# Substitutions in a nanobody designed against a Dyadobacter plasmid stabilization protein

The target is a plasmid stabilization protein from an unclassified Dyadobacter.

Target sequence: MVVLFVNRFRKDLKSVPQNVRKKVFDVIQKLEAAESLEKSGLDCRKMEGQKSHEHYYRIRIGDWRIGVEYIHPDVTLLRVLSRGEIYKSFP

Starting nanobody, numbered sequentially along the chain: EVQLVESGGGVVQPGGSLRLSCVASRILSSDHIMAWYRQTPGNQRDWLATIMPDGSQFYADSVKGRFTVSRDNAKNTVYLQMNSLRPEDTALYYCRDFSNNYWGQGTLVTVSS

In silico complex, binder last:
């Protein structure tokens, strides 16, 4: 798939632990190798309470989450936040 | 539009070293996340290394300890130092700007005796 990220995701990365940053780059490799988000082997779920045109998902990395917009074949990395923070701030 | 130009590829013997350069056509922001990839024919591009704006470096297991990524923001340049080269390192090497999702055209590295 095509993996993109926005400025806010880049800013979020500066605030996460170094071991989480490493895992983020491993996730990106898996996303780029996969045919779809569902086939990536990642712990991924659609965010709840969305409108029919909204395509927000989160990918689990331990106690951290990557917030994404998924419109096949594009996966846009929007946020990387702690477990508690993502449900307050994402989308 | 940012253009990325890789250079420094060539033919080397096993155990040899090469230094690749990636020059951006515009001032490379110190805030940009830069990475190196490689591709062999018939395969997808493989991630090799990433350098963060804070200088943090991350490597794929296949190259850790042999390859070093670095950056010189004054020269708008990212480097890949490749040591202890093996025939399986033969590939087209790409630079990527994750901040803009731009790719270079690639530089060819051939490792053969």

All structures and changes in binding described here are computational predictions, not laboratory measurements.

## CDR1 and CDR3 near the target's Arg10

Changing aspartate 31 to arginine, serine 56 to glycine and asparagine 101 to serine is predicted to render the binder less potent than the baseline, which is the best design so far and here the starting one. In the baseline, Asp31 in CDR1 forms a salt bridge and a backbone hydrogen bond with the target's Arg10. Ser56 in CDR2 hydrogen-bonds to the target's Gln18 and Arg21, and Asn101 in CDR3 rests against its Leu4. The variant has no reliable docked structure, and the loss cannot be assigned to one substitution.

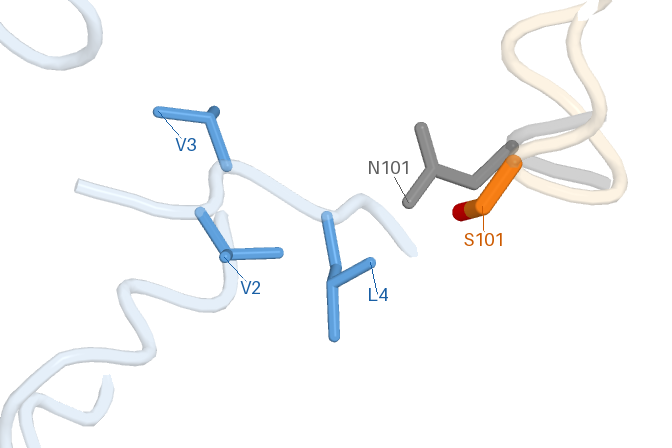
Asparagine 101 to serine, overlaid on the baseline pose near the target's Val2, Val3 and Leu4, with the old side chain gray, the new one orange and target residues blue. Here and below, any dashes link polar atoms that lie close in one sampled model; a bond that most other predictions lack is treated as absent in the text.

Taken alone, the aspartate 31 to arginine variant is expected to bind less tightly than the baseline. It too lacks a dependable pose. The substitution replaces the acidic partner of the target's Arg10 with another positive charge, so repulsion is a plausible contributor.

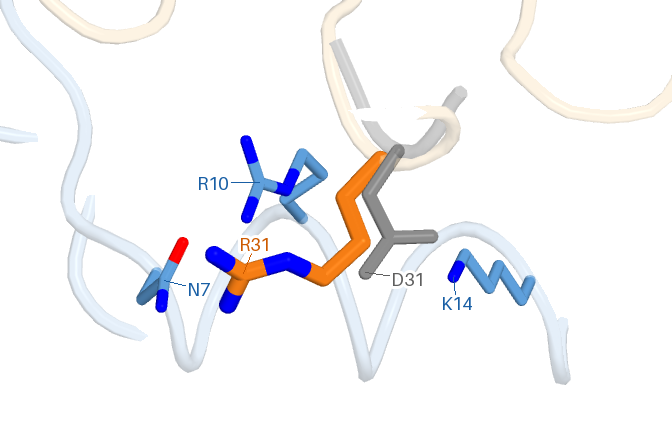
Aspartate 31 to arginine, overlaid on the baseline pose near the target's Asn7, Arg10 and Lys14.

Introduced into the binder, aspartate 31 to serine gives a lower predicted affinity, again without a settled pose. Serine is small and neutral, so repulsion cannot explain both results at this position. Both variants lack the carboxylate that pairs with the target's Arg10, which suggests that the starting design depends on it.

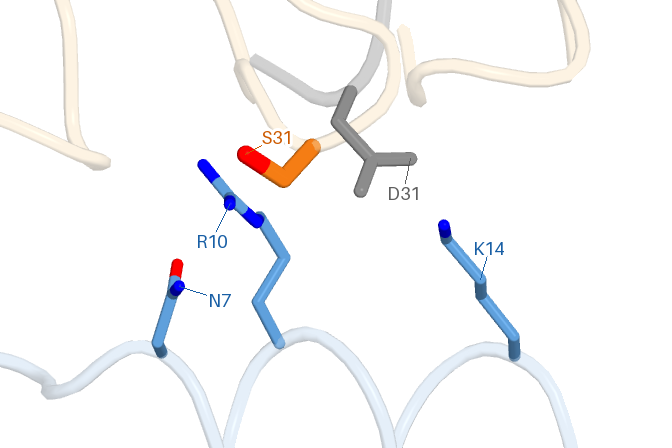
Aspartate 31 to serine, overlaid on the baseline pose near the target's Asn7, Arg10 and Lys14.

The serine 99 to aspartate variant is a stronger predicted binder than the baseline. Ser99 in CDR3 only grazes the target's Phe5, whereas Asp99 lies against its Arg10 and forms a salt bridge with it. The binder's Asp31 loses its packing with Arg10, Arg96 its hydrogen bond to the target's Val3 backbone, and Asn101 its contact with the target's Leu4. The new charge pair apparently outweighs these losses, and Asp99 is carried forward.

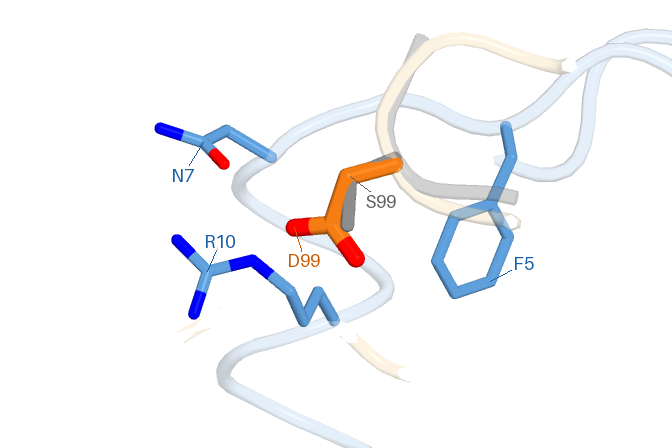
Serine 99 to aspartate, with the target's Phe5, Asn7 and Arg10.

## CDR2 and the target's helical surface

Against the target, the methionine 52 to phenylalanine variant is predicted to perform better than the baseline. Met52 in CDR2 contacts the target's Leu13, Arg21 and Phe25. The aromatic ring keeps these contacts and also reaches Lys14, plausibly covering more nonpolar surface. The binder's Asp31 moves its backbone hydrogen bond from the target's Arg10 to Lys14, and Asp99 loses its salt bridge with Arg10. Phe52 joins the baseline.

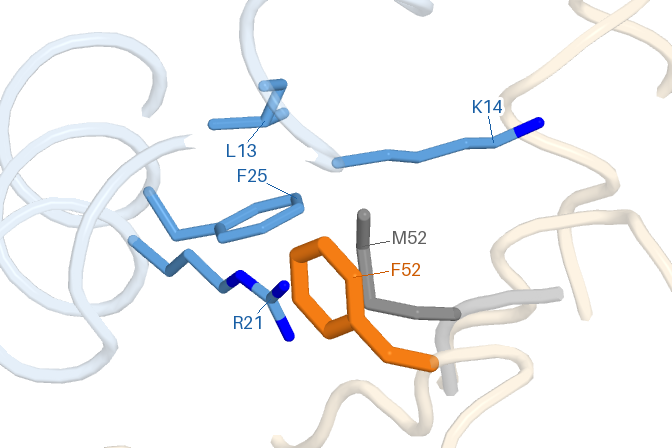
Methionine 52 to phenylalanine, with the target's Leu13, Lys14, Arg21 and Phe25.

Combining phenylalanine 52 to leucine, serine 56 to glutamine and arginine 96 to valine leaves the predicted potency about equal to the baseline's. The binder docks differently, with Leu52 against the target's Lys22 and Phe25. Gln56 touches Lys22 where serine hydrogen-bonded to Arg21. In CDR3, Val96 has no persistent partner, whereas arginine contacted the target's Phe5 and paired with its Glu32. The altered pose obscures the individual effects, and the baseline is retained.

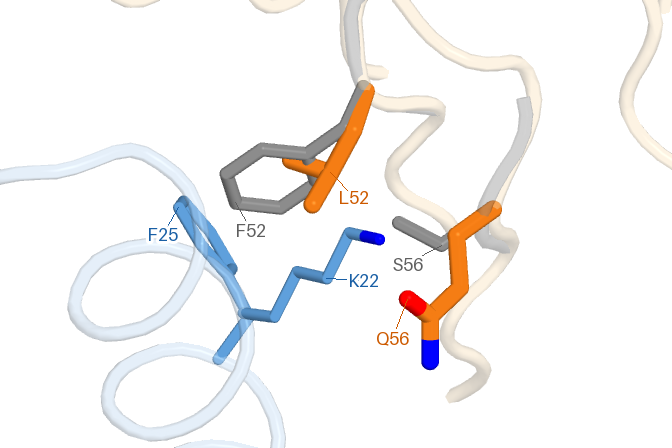
Phenylalanine 52 to leucine and serine 56 to glutamine, with the previous binder overlaid on the new pose near the target's Lys22 and Phe25.

On its own, aspartate 54 to alanine is expected to make binding far weaker than in the baseline. Asp54 in CDR2 forms a salt bridge with the target's Arg21, while alanine makes no lasting contact. The binder's Ser56 also loses its hydrogen bond to Arg21, suggesting that the carboxylate holds this arginine in place for both interactions.

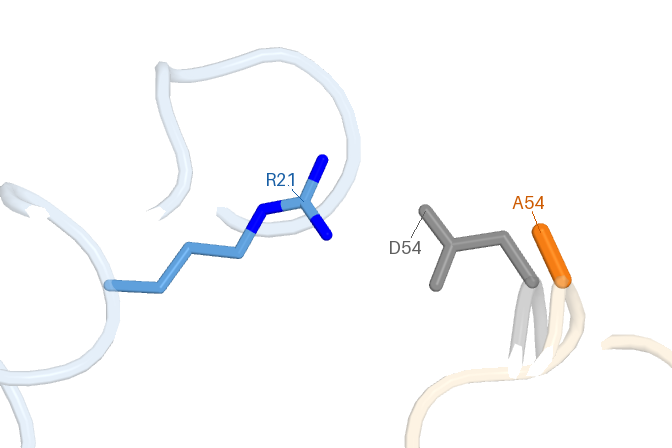
Aspartate 54 to alanine, with the target's Arg21.

Substituting proline 53 to glutamate in CDR2 compromises the predicted affinity. Proline only brushes the target's Lys14, whereas glutamate lies along it and forms a salt bridge. However, the binder's Asp99 gives up its own salt bridge with Lys14 and returns to Arg10, Gln44 loses a hydrogen bond to the target's Ala33 backbone, and Arg96 leaves the target's Phe5. The new pair may simply displace an existing one, and removing proline may loosen the loop.

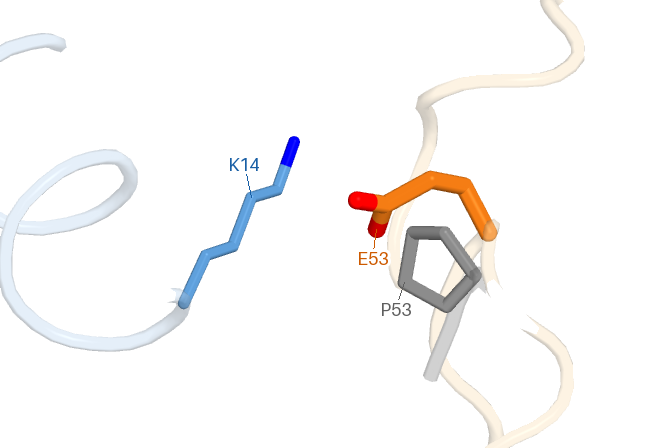
Proline 53 to glutamate, with the target's Lys14.

## The target's nonpolar patch and its rim

The variant combining aspartate 31 to serine, isoleucine 33 to arginine and phenylalanine 98 to tyrosine is a far weaker predicted binder than the baseline. No trustworthy pose emerges. In the baseline, Ile33 in CDR1 lies against the target's Leu13 and Lys14, and the Asp31 backbone hydrogen-bonds to Lys14. Phe98 in CDR3 sits among the target's Phe5, Leu13, Phe25 and Ile28. A positive charge beside Lys14 and a hydroxyl in this nonpolar patch could each be costly, but their effects are not separated.

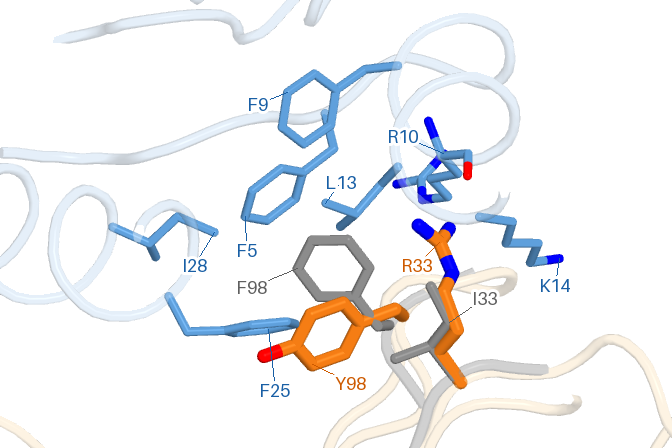
Phenylalanine 98 to tyrosine and isoleucine 33 to arginine, overlaid on the baseline pose near the target's Phe5, Arg10, Leu13, Lys14, Phe25 and Ile28.

The phenylalanine 98 to isoleucine variant is computed to perform on par with the baseline. Isoleucine keeps only the contact with the target's Phe25, and the backbone hydrogen bond from this position to the target's Arg10 disappears. The contacts do not explain why so little changes overall. Phe98 stays in the baseline.

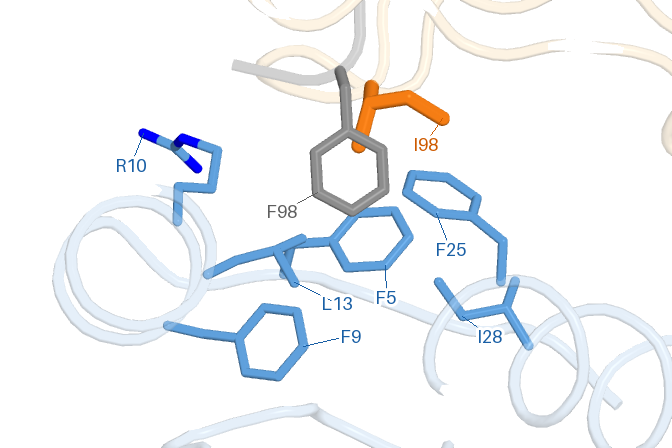
Phenylalanine 98 to isoleucine, with the target's Phe5, Phe9, Arg10, Leu13, Phe25 and Ile28.

Changing phenylalanine 98 to leucine is predicted to render the binder far less potent. Leucine touches the target's Phe5 and Phe25, but losses spread across the interface. The binder's Trp47 and Asp99 lose backbone hydrogen bonds with the target's Gln29 and Arg10, respectively, and Asp61 loses a salt bridge with its Lys22. Since isoleucine is tolerated, side-chain shape and its effect on the binder's seating may matter more than size.

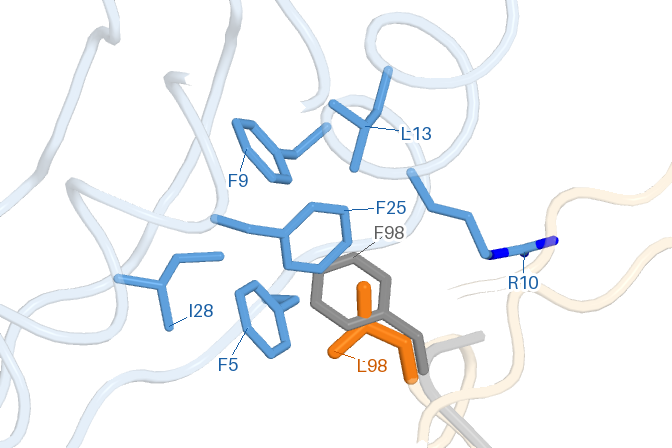
Phenylalanine 98 to leucine, with the target's Phe5, Phe9, Arg10, Leu13, Phe25 and Ile28.

Taken together, histidine 32 to asparagine, phenylalanine 58 to leucine and tyrosine 59 to phenylalanine are expected to give binding about as tight as the baseline's. Position 32 in CDR1 has no regular target partner with either residue. In CDR2, Leu58 keeps the contacts with the target's Gln18, Arg21 and Lys22 and adds Phe25, while position 59 still only skims Lys22. The binder's Gln57 also gains a backbone hydrogen bond with Gln18. These additions bring no clear benefit, and the baseline is unchanged.

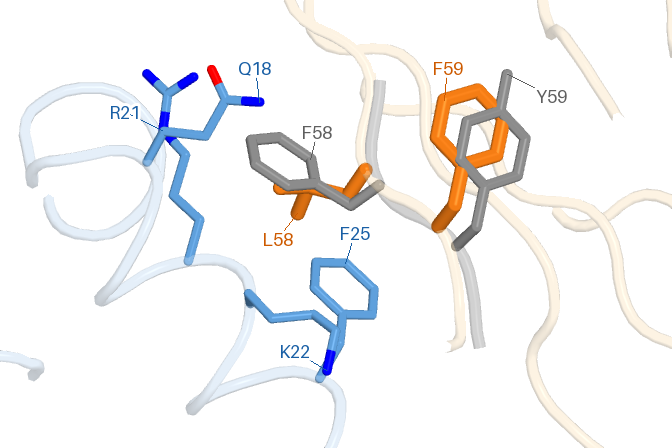
Phenylalanine 58 to leucine and tyrosine 59 to phenylalanine, with the target's Gln18, Arg21, Lys22 and Phe25.

Introduced together, isoleucine 33 to serine, arginine 96 to methionine and phenylalanine 98 to valine give a much lower predicted affinity. The variant cannot be docked with confidence. It shrinks the side chains facing the target's Leu13 and removes the charge that pairs with its Glu32, and any of these changes could contribute.

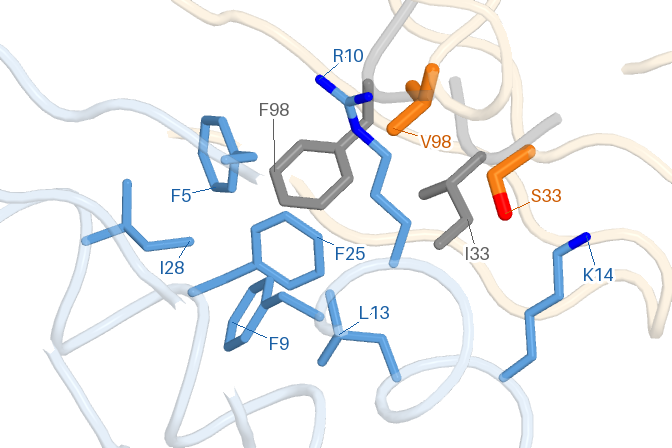
Phenylalanine 98 to valine and isoleucine 33 to serine, overlaid on the baseline pose near the target's Phe5, Arg10, Leu13, Lys14, Phe25 and Ile28.

## Around the target's Arg21 and Phe25

The variant with phenylalanine 52 to methionine, phenylalanine 58 to leucine and tyrosine 59 to phenylalanine is a stronger predicted binder than the baseline. The restored Met52 contacts the target's Leu13 and Arg21 but not its Lys14 or Phe25. Leu58 reaches Phe25 in place of Lys22, and Phe59 remains marginal. The binder's Pro53 settles against Lys14, and Asp99 regains its salt bridge with the target's Arg10, although backbone hydrogen bonds to Arg10 are lost. Because phenylalanine was earlier favored at 52, the preference there may depend on its neighbors. All three substitutions are carried forward, with none individually credited.

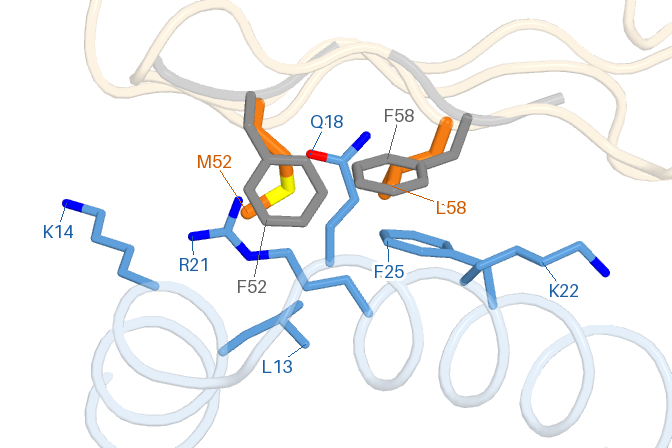
Phenylalanine 52 to methionine and phenylalanine 58 to leucine, with the target's Leu13, Lys14, Gln18, Arg21, Lys22 and Phe25.

Against the target, the variant with aspartate 54 to tyrosine, phenylalanine 59 to tryptophan and aspartate 99 to threonine is predicted to perform worse than the baseline. Tyr54 touches the target's Leu13 and Lys14 and makes a backbone hydrogen bond with Arg21, Thr99 stays against its Arg10, and Trp59 has no stable partner. The salt bridges with both arginines are gone. The pose also shifts, adding CDR1 contacts but breaking framework contacts with the target's Gln29 and Ala33. The new packing seemingly cannot offset these losses.

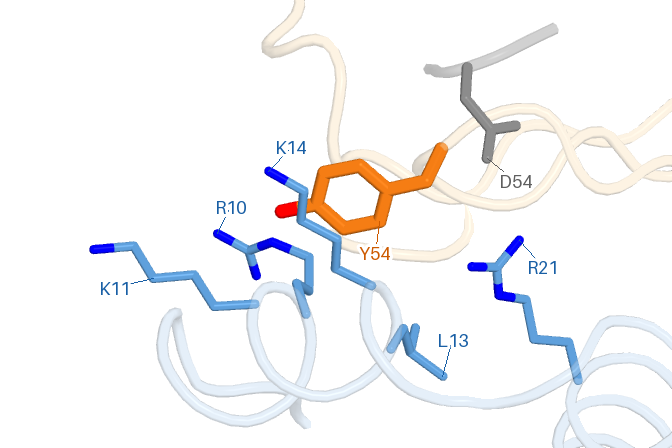
Aspartate 54 to tyrosine, with the target's Arg10, Lys11, Leu13, Lys14 and Arg21.

Changing threonine 50 to aspartate is expected to render the binder far less potent. Thr50 in CDR2 rests against the target's Phe25, and the variant yields no credible pose. A carboxylate pressed against this ring would probably shed water without finding a compensating charge.

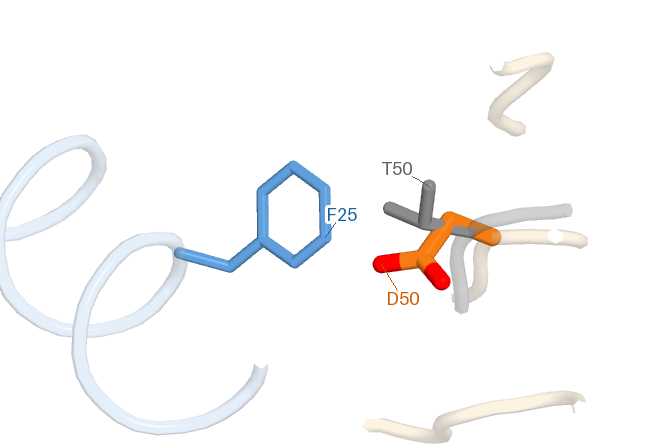
Threonine 50 to aspartate, with the target's Phe25.

Taken alone, the threonine 50 to histidine variant is predicted to bind far less tightly than the baseline. Histidine still touches the target's Phe25, but the binder's Leu58 no longer does. Its Met52 also leaves the target's Leu13, and Asp54 loses the salt bridge with Arg21. The bulkier ring appears to push CDR2 out of position, so this site seems to suit a small, uncharged residue.

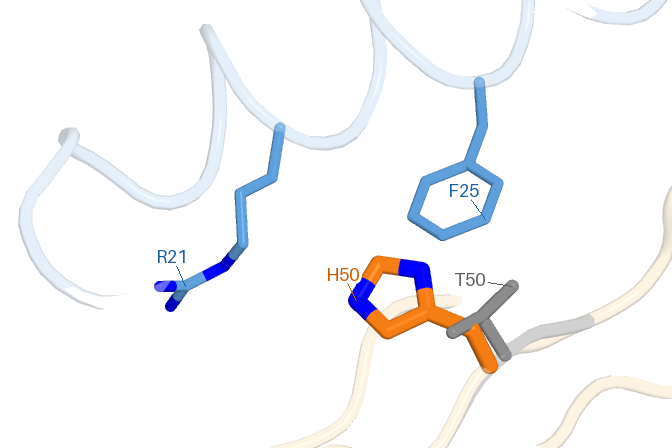
Threonine 50 to histidine, with the target's Arg21 and Phe25.

Introduced into the binder, phenylalanine 98 to aspartate sharply reduces the predicted affinity. Phe98 lies against the target's Phe5, Phe25 and Ile28 in this baseline, and the variant has no well-defined pose. A short, charged side chain is likely a poor match for these nonpolar partners.

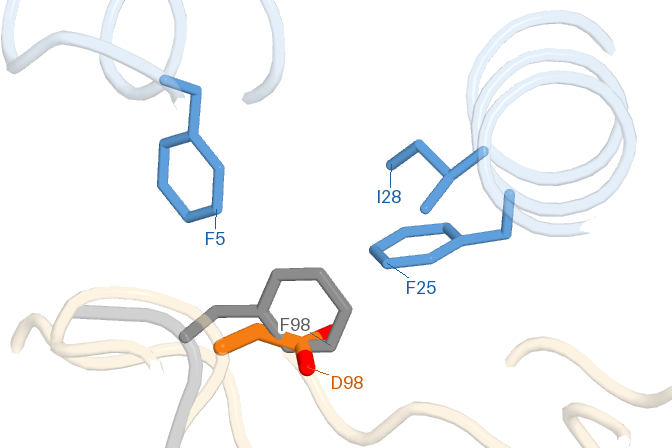
Phenylalanine 98 to aspartate, overlaid on the baseline pose near the target's Phe5, Phe25 and Ile28.

The methionine 52 to leucine variant is a weaker predicted binder than the baseline. Leucine keeps the contact with the target's Arg21 but not Leu13. The binder's Pro53 also leaves the target's Lys14, although Ile33 gains a contact with its Phe5. Methionine and phenylalanine both reach Leu13, which the shorter leucine may be unable to do.

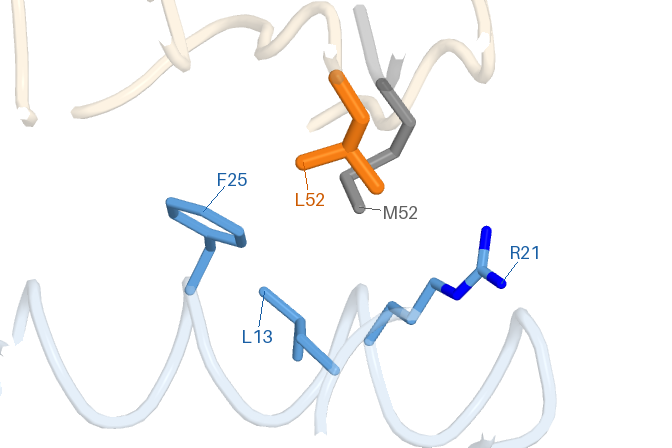
Methionine 52 to leucine, with the target's Leu13, Arg21 and Phe25.

## The interface as a whole

The best design differs from the start by phenylalanine 58 to leucine, tyrosine 59 to phenylalanine and serine 99 to aspartate. It is predicted to bind far better than the starting nanobody, with moderate confidence in the modelled interface.

Best design: EVQLVESGGGVVQPGGSLRLSCVASRILSSDHIMAWYRQTPGNQRDWLATIMPDGSQLFADSVKGRFTVSRDNAKNTVYLQMNSLRPEDTALYYCRDFDNNYWGQGTLVTVSS

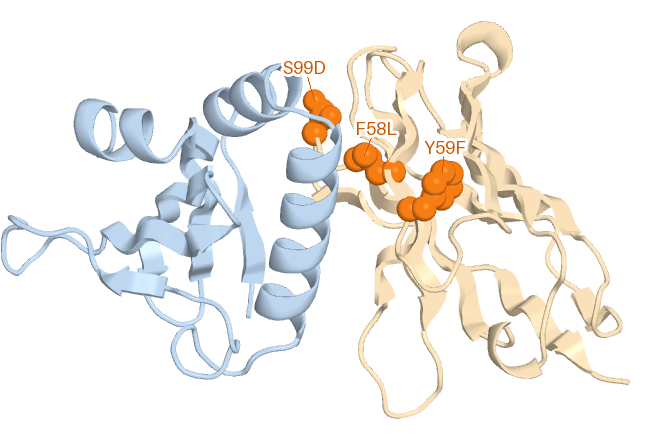
The final complex, with the target pale blue, the binder pale orange and the side chains that differ from the start as orange spheres.

The predictions favor a nonpolar center bordered by charge pairs. At the center, the binder's Trp47, Thr50, Leu58 and Phe98 surround the target's Phe25, with Phe98 also covering Phe5 and Ile28. Position 50 does best with the small, neutral threonine, and position 98 with phenylalanine or, in the one background tested, isoleucine. Position 52 favors a nonpolar side chain long enough to reach the target's Leu13.

At the rim, the predictions favor aspartate at 54 for the target's Arg21 and at 99 for its Arg10. Asp31 matters in the starting design, though it makes no steady contact in the final one. The binder's Arg96 and Asp61 pair with the target's Glu32 and Lys22, and framework residues 45 to 47 hydrogen-bond to its Gln29, but none of these positions is tested alone.

The predictions disfavor removing the acids at 31 and 54, placing aspartate at 50 or 98, and using histidine at 50, leucine at 98 or leucine alone at 52. They also disfavor glutamate at 53, where an added salt bridge comes at the expense of existing contacts.